Designing a minibinder against an MmcQ/YjbR family protein

A tryptophan on one of the target's strands is the landmark of this site, with a phenylalanine and a second tryptophan nearby and polar loops around them. The target is an MmcQ/YjbR family DNA-binding protein from Actinomycetes, and the binder is a helical protein of 65 residues.

Target sequence: MNGKALQGTAQKRAEELPATTLYSFEPGWEAARVVDKWFMLMTEVPGRPVVIVKSRPDDALALCAAYADITPGYHMNKRHWITLAPGNSIDKKLVRDLVTESYRLVVGNLPKSRRPVDPMRFGTG

Starting binder sequence: MFEFTEEYYKRADIYLKKVKEVVGYPLDELRKLFRKKARKAGGKKSAAILAIELASDLMAEQDDQ

Predicted complex (target, then binder):
Amino acid sequence: MNGKALQGTAQKRAEELPATTLYSFEPGWEAARVVDKWFMLMTEVPGRPVVIVKSRPDDALALCAAYADITPGYHMNKRHWITLAPGNSIDKKLVRDLVTESYRLVVGNLPKSRRPVDPMRFGTG
Amino acid sequence: MFEFTEEYYKRADIYLKKVKEVVGYPLDELRKLFRKKARKAGGKKSAAILAIELASDLMAEQDDQ
Repeated sequence: MNGKALQGTAQKRAEELPATTLYSFEPGWEAARVVDKWFMLMTEVPGRPVVIVKSRPDDALALCAAYADITPGYHMNKRHWITLAPGNSIDKKLVRDLVTESYRLVVGNLPKSRRPVDPMRFGTG
Repeated sequence: MFEFTEEYYKRADIYLKKVKEVVGYPLDELRKLFRKKARKAGGKKSAAILAIELASDLMAEQDDQ
């Protein structure tokens, strides 16, 4: 998928998720947060729009090994974050699923009283 | 000696206040961690990038707890 489609898909999915706010951290760096925690960032490597999302460390290793267009987090912690790049190894469904999974992980690490949704039930159905 | 200008650290405070919103650390602690990270980078990275990296590393530490 191309870079415009990649970032557009990711942004649309993030905007659908409860209690999400999109904002500019710095020109060229857009972030989505649930409550106050990041679950997605978008930036450009020159000429190449990317999406950065959180993943479980073992899932991150598996995804980077399985997909040519998934690499460790660009300027983000490389154990917990992955970078989705434009290319032929990823599609809209995978991008949406990874954004949703990142959101679920971040919500699951919030104190129970601050969770906008139950992370055990959200996105499973 | 990789000491950055006072202007660099002044600009960094703008980003560190935003990082505080994400990770909840006191600003004085974020300044200390940022200075350590900036020294290791040797002038190769902007204050915004170092702040993003710092925030993601601190979130990762919170997740590993």

All structures and outcomes here are computed, so each change in binding is a prediction about the interface and not a measurement.

The starting binder meets the target with its first and third helices, covering the target's Phe25, Trp29 and Trp38 and reaching the loop from His75 to His80. Mutations always belong to the binder. Each variant is built on the reference, the best design so far, and compared with it.

1. V23W and I52L are made together. Val23 grazes target Lys37, while Ile52 sits against target Phe25, Trp29 and Trp38. The variant's predicted affinity decreases, and the reference stands. Trp23 rests on Lys37, and Leu52 keeps the aromatic contacts and adds target Met76. However, binder Val19 leaves Phe25, Met59 leaves Trp38, and Gln62 loses its hydrogen bond to Lys37. Either new shape may disturb how the helices sit.

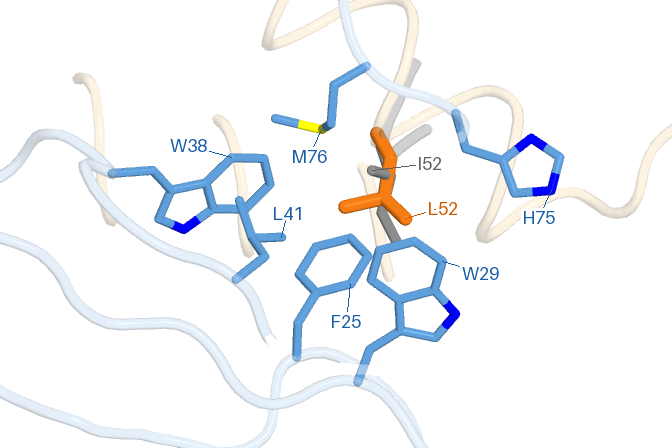
I52L with target Phe25, Trp29, Trp38 and Met76; in close-ups the old side chain is gray, the new one orange and target residues blue. Here and below, any dashes link polar atoms that lie close in one sampled model; the text follows the consensus of the predictions, so the two can differ.

2. Y9F removes the hydroxyl from Tyr9, a first-helix residue with no steady target contact. What this does to predicted binding is improve it, and the variant becomes the reference. Phe9 makes no steady contact either, so the interface does not explain the gain. A less polar ring might suit the binder's own packing.

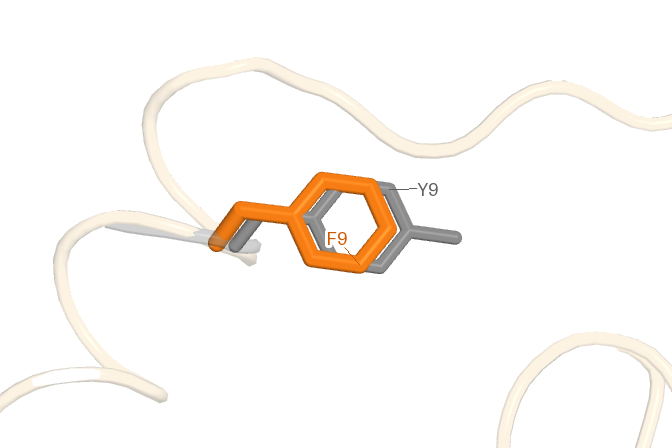
Y9F, with no target residue close enough to draw.

3. E21P and D57E alter both contacting helices. Glu21 forms a salt bridge with target Arg33, and Asp57 hydrogen-bonds to target Asn77. The bottom line is improved predicted binding, and both mutations are carried forward. Pro21 lies against target Asp36, Glu57 has no steady partner, and binder Met59 and Gln62 lose contact with target Lys37. Exposed polar pairs are often worth little because water competes for them, and proline may fix a useful backbone shape, but the credit cannot be divided.

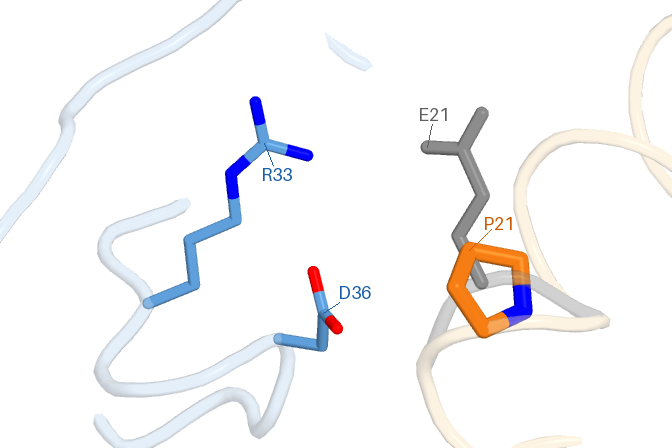
E21P with target Arg33 and Asp36.

4. V23Y comes with E53Q. Val23 is at the fringe of target Lys37, and Glu53, in the third helix, lies against target His75 and hydrogen-bonds to it. The pair yields a binder expected to grip much less firmly than the reference, and it is dropped. Tyr23 finds no steady partner, Gln53 touches His75 without the hydrogen bond, and binder Pro21 leaves target Asp36. A carboxylate may suit the histidine better than an amide does, though the bulky tyrosine could also contribute.

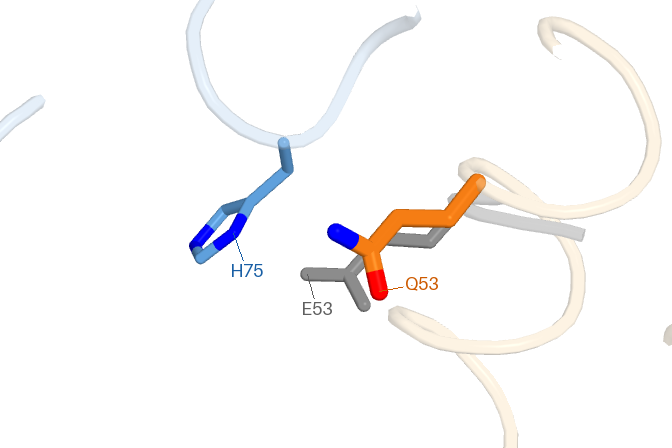
E53Q with target His75.

5. M1Q, D28E and E61K change the amino terminus, the second helix and the third helix. None of the old residues steadily touches the target. The thing to know about this set is that it strengthens the predicted interaction, so all three mutations join the reference. The new residues make no steady contacts either. Helix stability or overall charge may be involved, but the contacts offer no explanation.

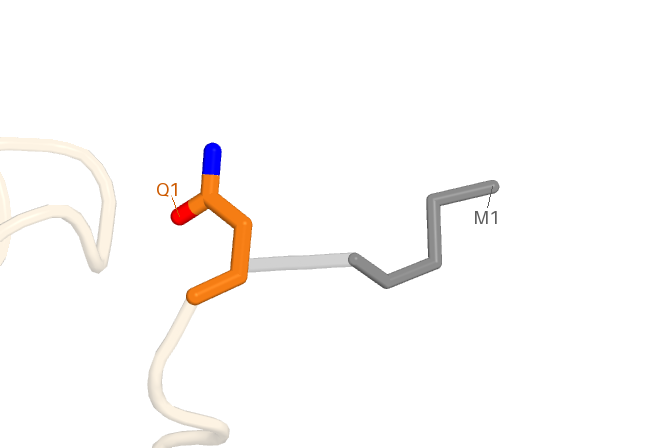
M1Q, with the old binder laid onto the new pose and no target residue close enough to draw.

6. E53V and A60G both lie in the third helix, where Glu53 bonds to target His75 and Ala60 rests on target Asn77. Predicted affinity falls sharply, and the reference is kept. Val53 touches His75 but cannot hydrogen-bond through its side chain, Gly60 only brushes target Asn77 and His80, and binder Ala51 leaves target Phe25. Both replacements also favor helices less, which may compound the lost contacts.

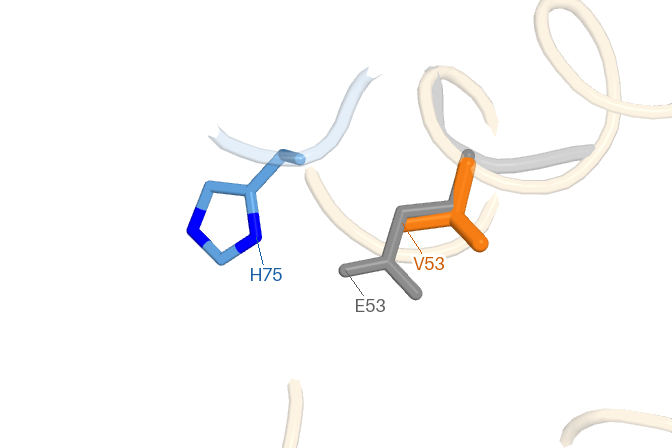
E53V with target His75.

7. Y8F, K32A and S56G are combined. Tyr8 and Lys32 have no steady target contacts, whereas Ser56 lies against target Met76 and hydrogen-bonds to the backbone of target Asn77. The modelled effect is to reduce binding, and the mutations are discarded. Phe8 and Ala32 remain out of contact, and Gly56 scarcely reaches the loop. Binder Lys18 also loses a backbone bond to target Ser24, and Ala51 leaves Phe25. The missing serine hydroxyl is the likeliest cause, although it is not tested alone.

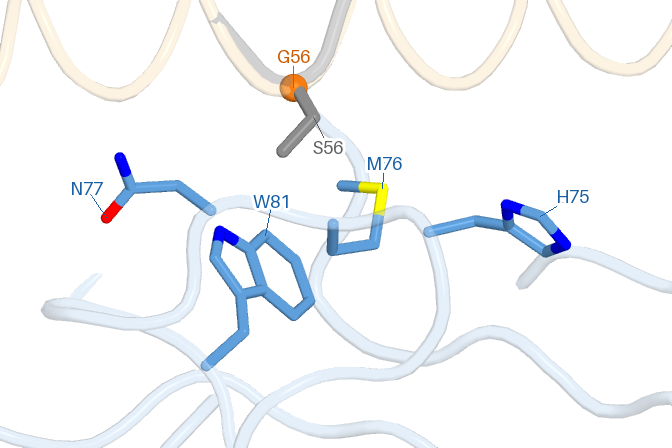
S56G with target His75, Met76, Asn77 and Trp81.

8. Q1M, P21E and E28D restore three starting residues. Of those replaced, only Pro21 has a steady target contact, with Asp36. The result is poorer predicted binding, so the reference is unchanged. Glu21 regains its salt bridge with target Arg33, while Met1 and Asp28 have no steady partners. This agrees with variant 3 in suggesting that proline is worth more than the salt bridge, though the other reversals may share the cost.

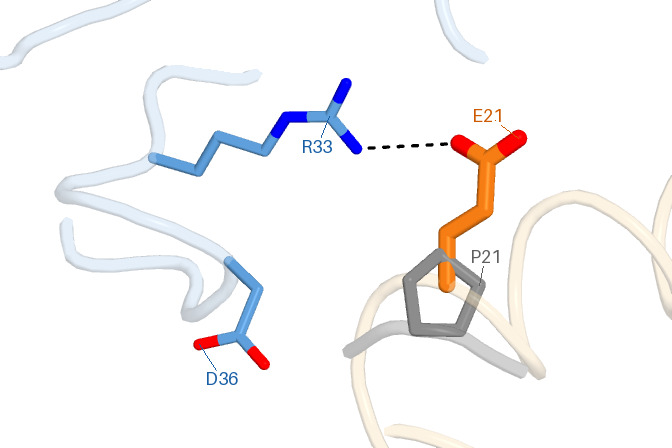
P21E with target Arg33 and Asp36.

9. I49L exchanges one isomer for another in the third helix, where Ile49 contacts target Trp29 and His75. It yields a binder predicted to hold the target less firmly, and isoleucine stays. Leu49 touches the same residues, so the difference presumably lies in fit. Isoleucine branches closer to the backbone, which may place it more snugly against these rings.

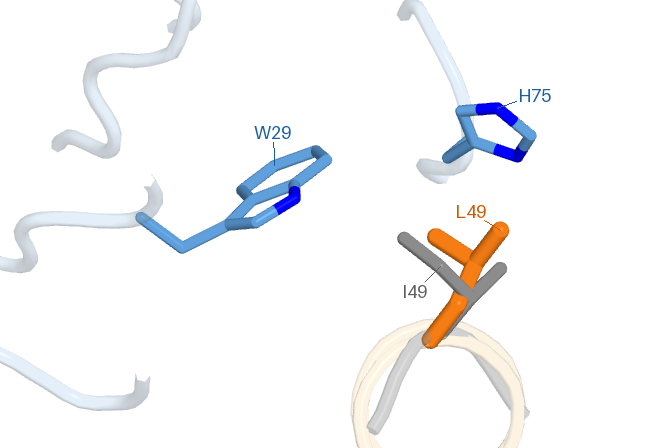
I49L with target Trp29 and His75.

10. Y15L, E53I and A60H arrive together. Tyr15 lies on target Phe25 and Glu26 and hydrogen-bonds to the latter, Glu53 bonds to target His75, and Ala60 meets target Asn77. The set greatly weakens the predicted interaction and is not kept. The complex cannot be placed with confidence, so its contacts are unknown. Removing hydrogen-bonding groups from both helices while enlarging position 60 may be more than the interface tolerates.

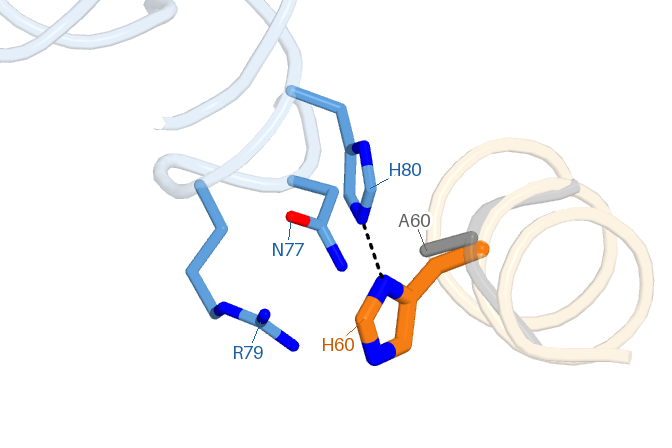
A60H with target Asn77, Arg79 and His80.

11. K18E, E57D and M59Q change one first-helix and two third-helix residues. Lys18 lies on target Phe25 and bonds to the backbone there and at Ser24, Glu57 has no steady partner, and Met59 rests on target Trp38 and Trp81. Computed affinity decreases greatly, and the reference stands. Glu18 still touches Phe25 but lacks the backbone bonds, since a carboxylate cannot donate to carbonyls. Asp57 bonds to target Asn77 again, and Gln59 bonds to the Trp38 backbone. These gains apparently cannot replace the lysine's bonds and methionine's nonpolar contact with the tryptophans.

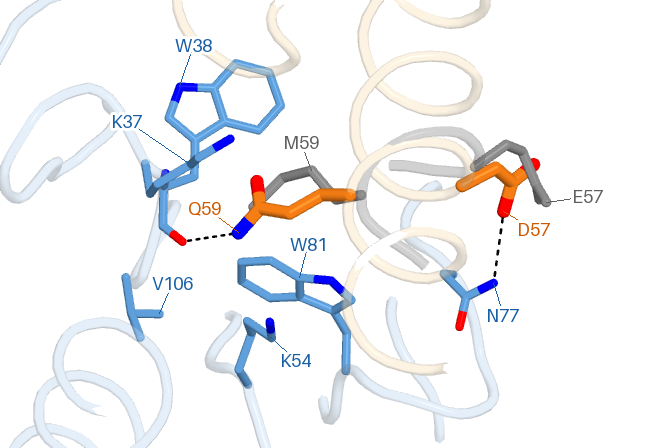
M59Q and E57D with target Trp38, Lys54, Asn77 and Trp81.

12. Y15I and D63L affect separate parts of the interface. Tyr15 engages target Phe25 and Glu26. Asp63, near the end of the third helix, forms a salt bridge with target Lys54, touches His80 and hydrogen-bonds to Asn109. The variant reduces predicted binding by a large margin and is set aside. Ile15 only skims Glu26, and binder Val19 and Ala51 leave Phe25. Leu63 touches His80 and Asn109 but makes no polar bonds, probably a poor exchange beside a charged lysine.

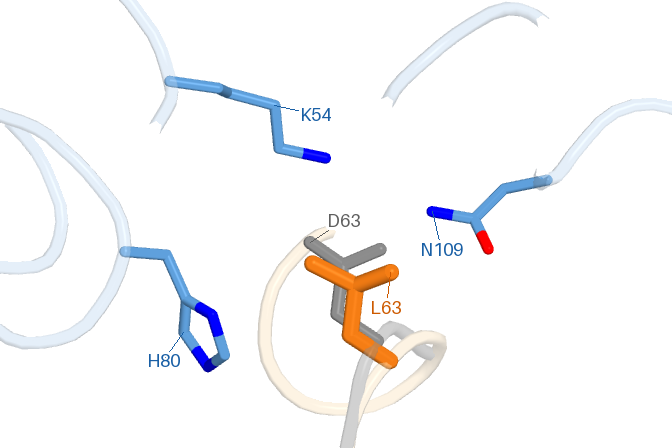
D63L with target Lys54, His80 and Asn109.

13. V23L is paired with D63S. Val23 lightly contacts target Lys37, and Asp63 engages target Lys54, His80 and Asn109. The bottom line is far poorer predicted binding, and neither mutation is kept. The binder takes a different pose, in which neither Leu23 nor Ser63 has a steady contact. Serine is polar but short and neutral, so Asp63's charge and reach may help locate the helix. Larger residues at position 23 have also appeared only in losing variants.

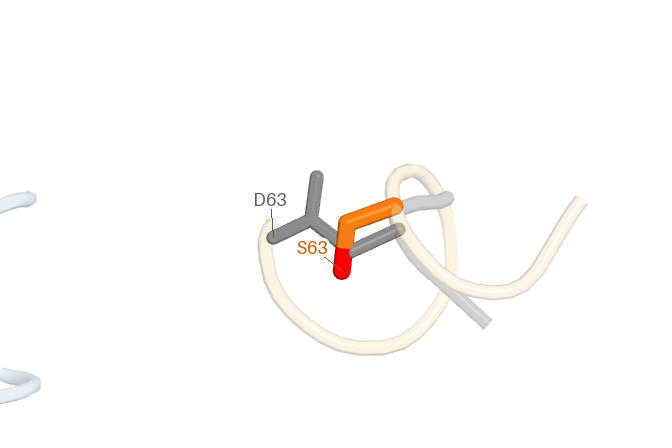
D63S, with the old binder laid onto the new pose and no target residue close enough to draw.

14. P21E and V22E make neighboring first-helix residues acidic. Pro21 touches target Asp36, while Val22 rests on target Trp38 and bonds through its backbone to target Lys37. The modelled grip is less firm, and the reference remains. Both glutamates form salt bridges with target Arg33, and Glu22 also hydrogen-bonds to Trp38. Meanwhile, binder Val19 and Ala51 leave target Phe25, and Lys18 loses Ser24. The new polar bonds may not repay the cost of stripping water from the charges and shifting the packing.

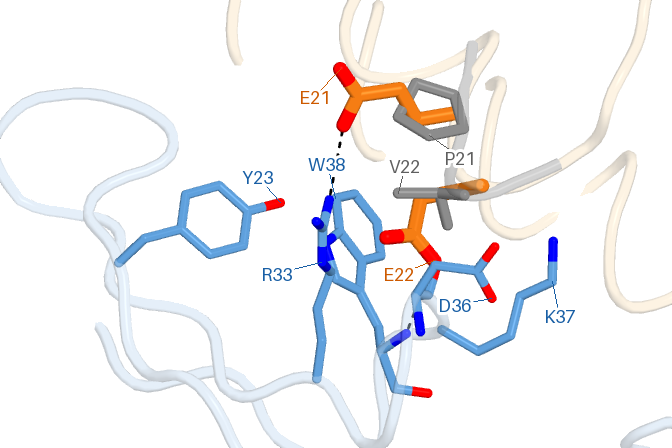
V22E and P21E with target Arg33, Asp36, Lys37 and Trp38.

15. E53N and M59Q put amides in the third helix, in place of Glu53 at target His75 and Met59 at target Trp38 and Trp81. The predicted interaction weakens markedly, so both are discarded. Asn53 still touches His75 and bonds to its backbone, while Gln59 makes only glancing contact with the tryptophans and target Lys54. Binder Glu57 gains a bond to target Asn77, evidently without compensating. As in variant 11, an amide seems a poor match for the aromatic surface.

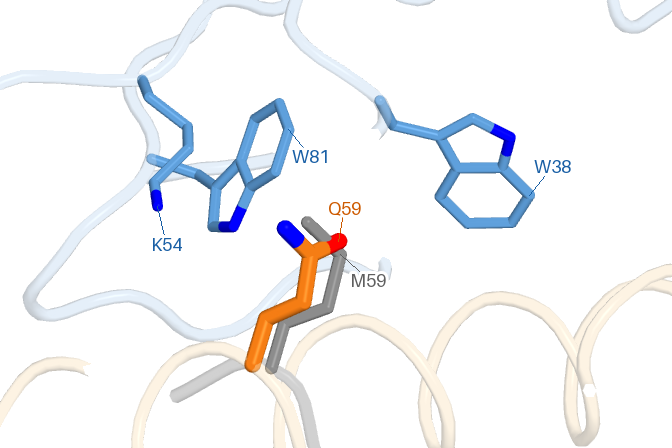
M59Q with target Trp38, Lys54 and Trp81.

16. Y15V, I52L and E53Q replace Tyr15 at target Phe25 and Glu26, Ile52 at target Phe25, Trp29 and Trp38, and Glu53 at target His75. Predicted affinity decreases, and the reference holds. Val15 and Gln53 keep their neighbors but lose their hydrogen bonds. Leu52 additionally reaches target His75 and Met76, and binder Lys18 gains a salt bridge with Glu26. The lost hydrogen bonds are plausible causes, though Leu52 also appears in variant 1 and may fit less well despite its wider reach.

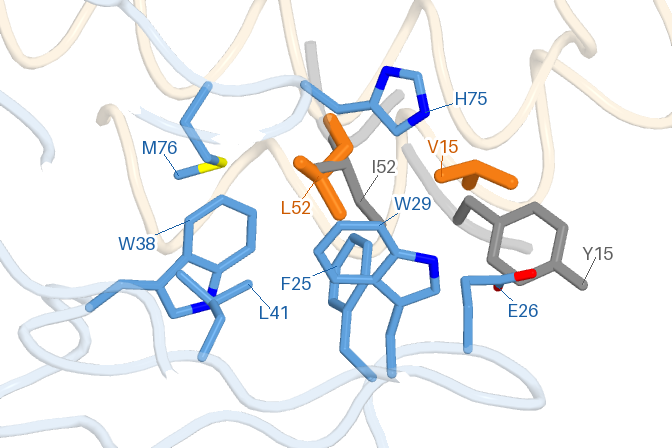
I52L and Y15V with target Phe25, Glu26, Trp29, Trp38, His75 and Met76.

17. V22I adds a methylene to Val22, which rests on target Trp38 and makes a backbone bond to target Lys37. What it does to predicted binding is essentially nothing, and the reference keeps valine. Ile22 preserves both contacts, although binder Lys18 loses its bond to target Ser24. The position seems to accept either branched hydrophobic residue.

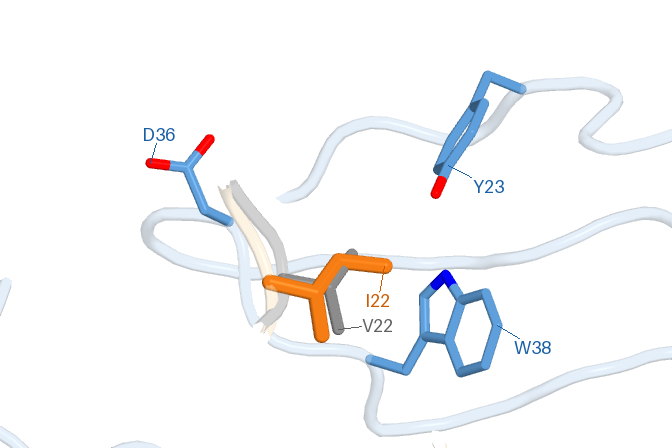
V22I with target Tyr23, Asp36 and Trp38.

18. E53T, M59L and A60Q all fall in the third helix, where the old residues contact target His75, the Trp38 and Trp81 pair, and Asn77, respectively. The outcome is much poorer predicted binding, and the variant is dropped. No reliable arrangement of the complex emerges, so there are no contacts to interpret. As in variant 10, losing Glu53 while enlarging Ala60 may unseat the helix, and Leu59 cannot be judged separately.

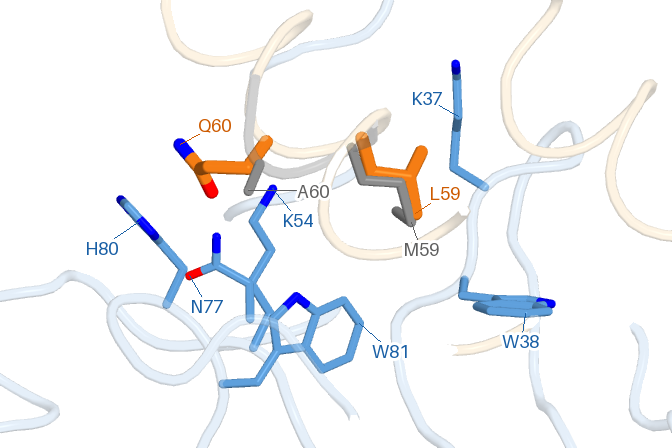
A60Q and M59L with target Trp38, Asn77, His80 and Trp81.

The best design overall is variant 5, carrying M1Q, Y9F, E21P, D28E, D57E and E61K. Its interface is modelled with confidence, and its predicted binding is far better than that of the starting design.

Final binder sequence: QFEFTEEYFKRADIYLKKVKPVVGYPLEELRKLFRKKARKAGGKKSAAILAIELASELMAKQDDQ

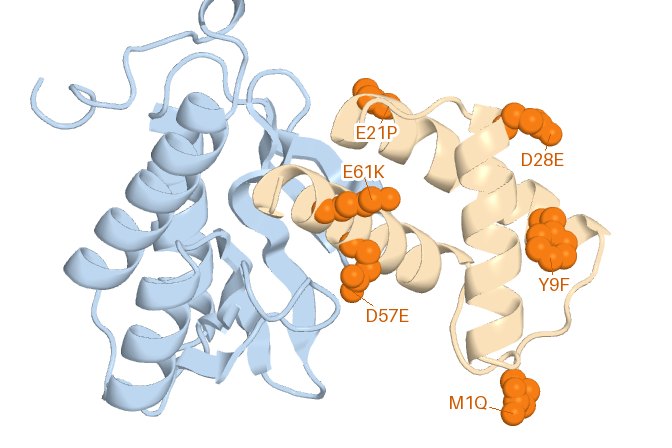
The final complex, with the target pale blue, the binder pale orange and side chains that differ from the start as orange spheres.

The predictions favor a closely fitted nonpolar center over the target's aromatic residues. On the binder, this means isoleucine at 49 and 52, valine or isoleucine at 22, and methionine at 59, supported by Val19, Ala48, Ala51 and Ala55. Ala60 offers a small side chain to target Asn77, and proline is favored at 21, beside target Asp36.

Around that center, the predictions favor specific polar partners: binder Tyr15 for target Glu26, Lys18 for the backbone of Ser24 and Phe25, Glu53 for His75, Ser56 for the Asn77 backbone, and Asp63 for Lys54 and Asn109. Binder Asp64, never varied, pairs with target Arg79 and His80. Most of these preferences are inferred from combined mutations, with direct tests only at positions 9, 22 and 49.

The predictions argue against replacing Glu53, Tyr15 or Asp63, enlarging Val23, putting glycine at 56 or 60, and trading nonpolar contact at 22 or 59 for extra polar bonds. Positions away from the target are worth exploring, since five of the six retained mutations leave a residue with no steady target contact.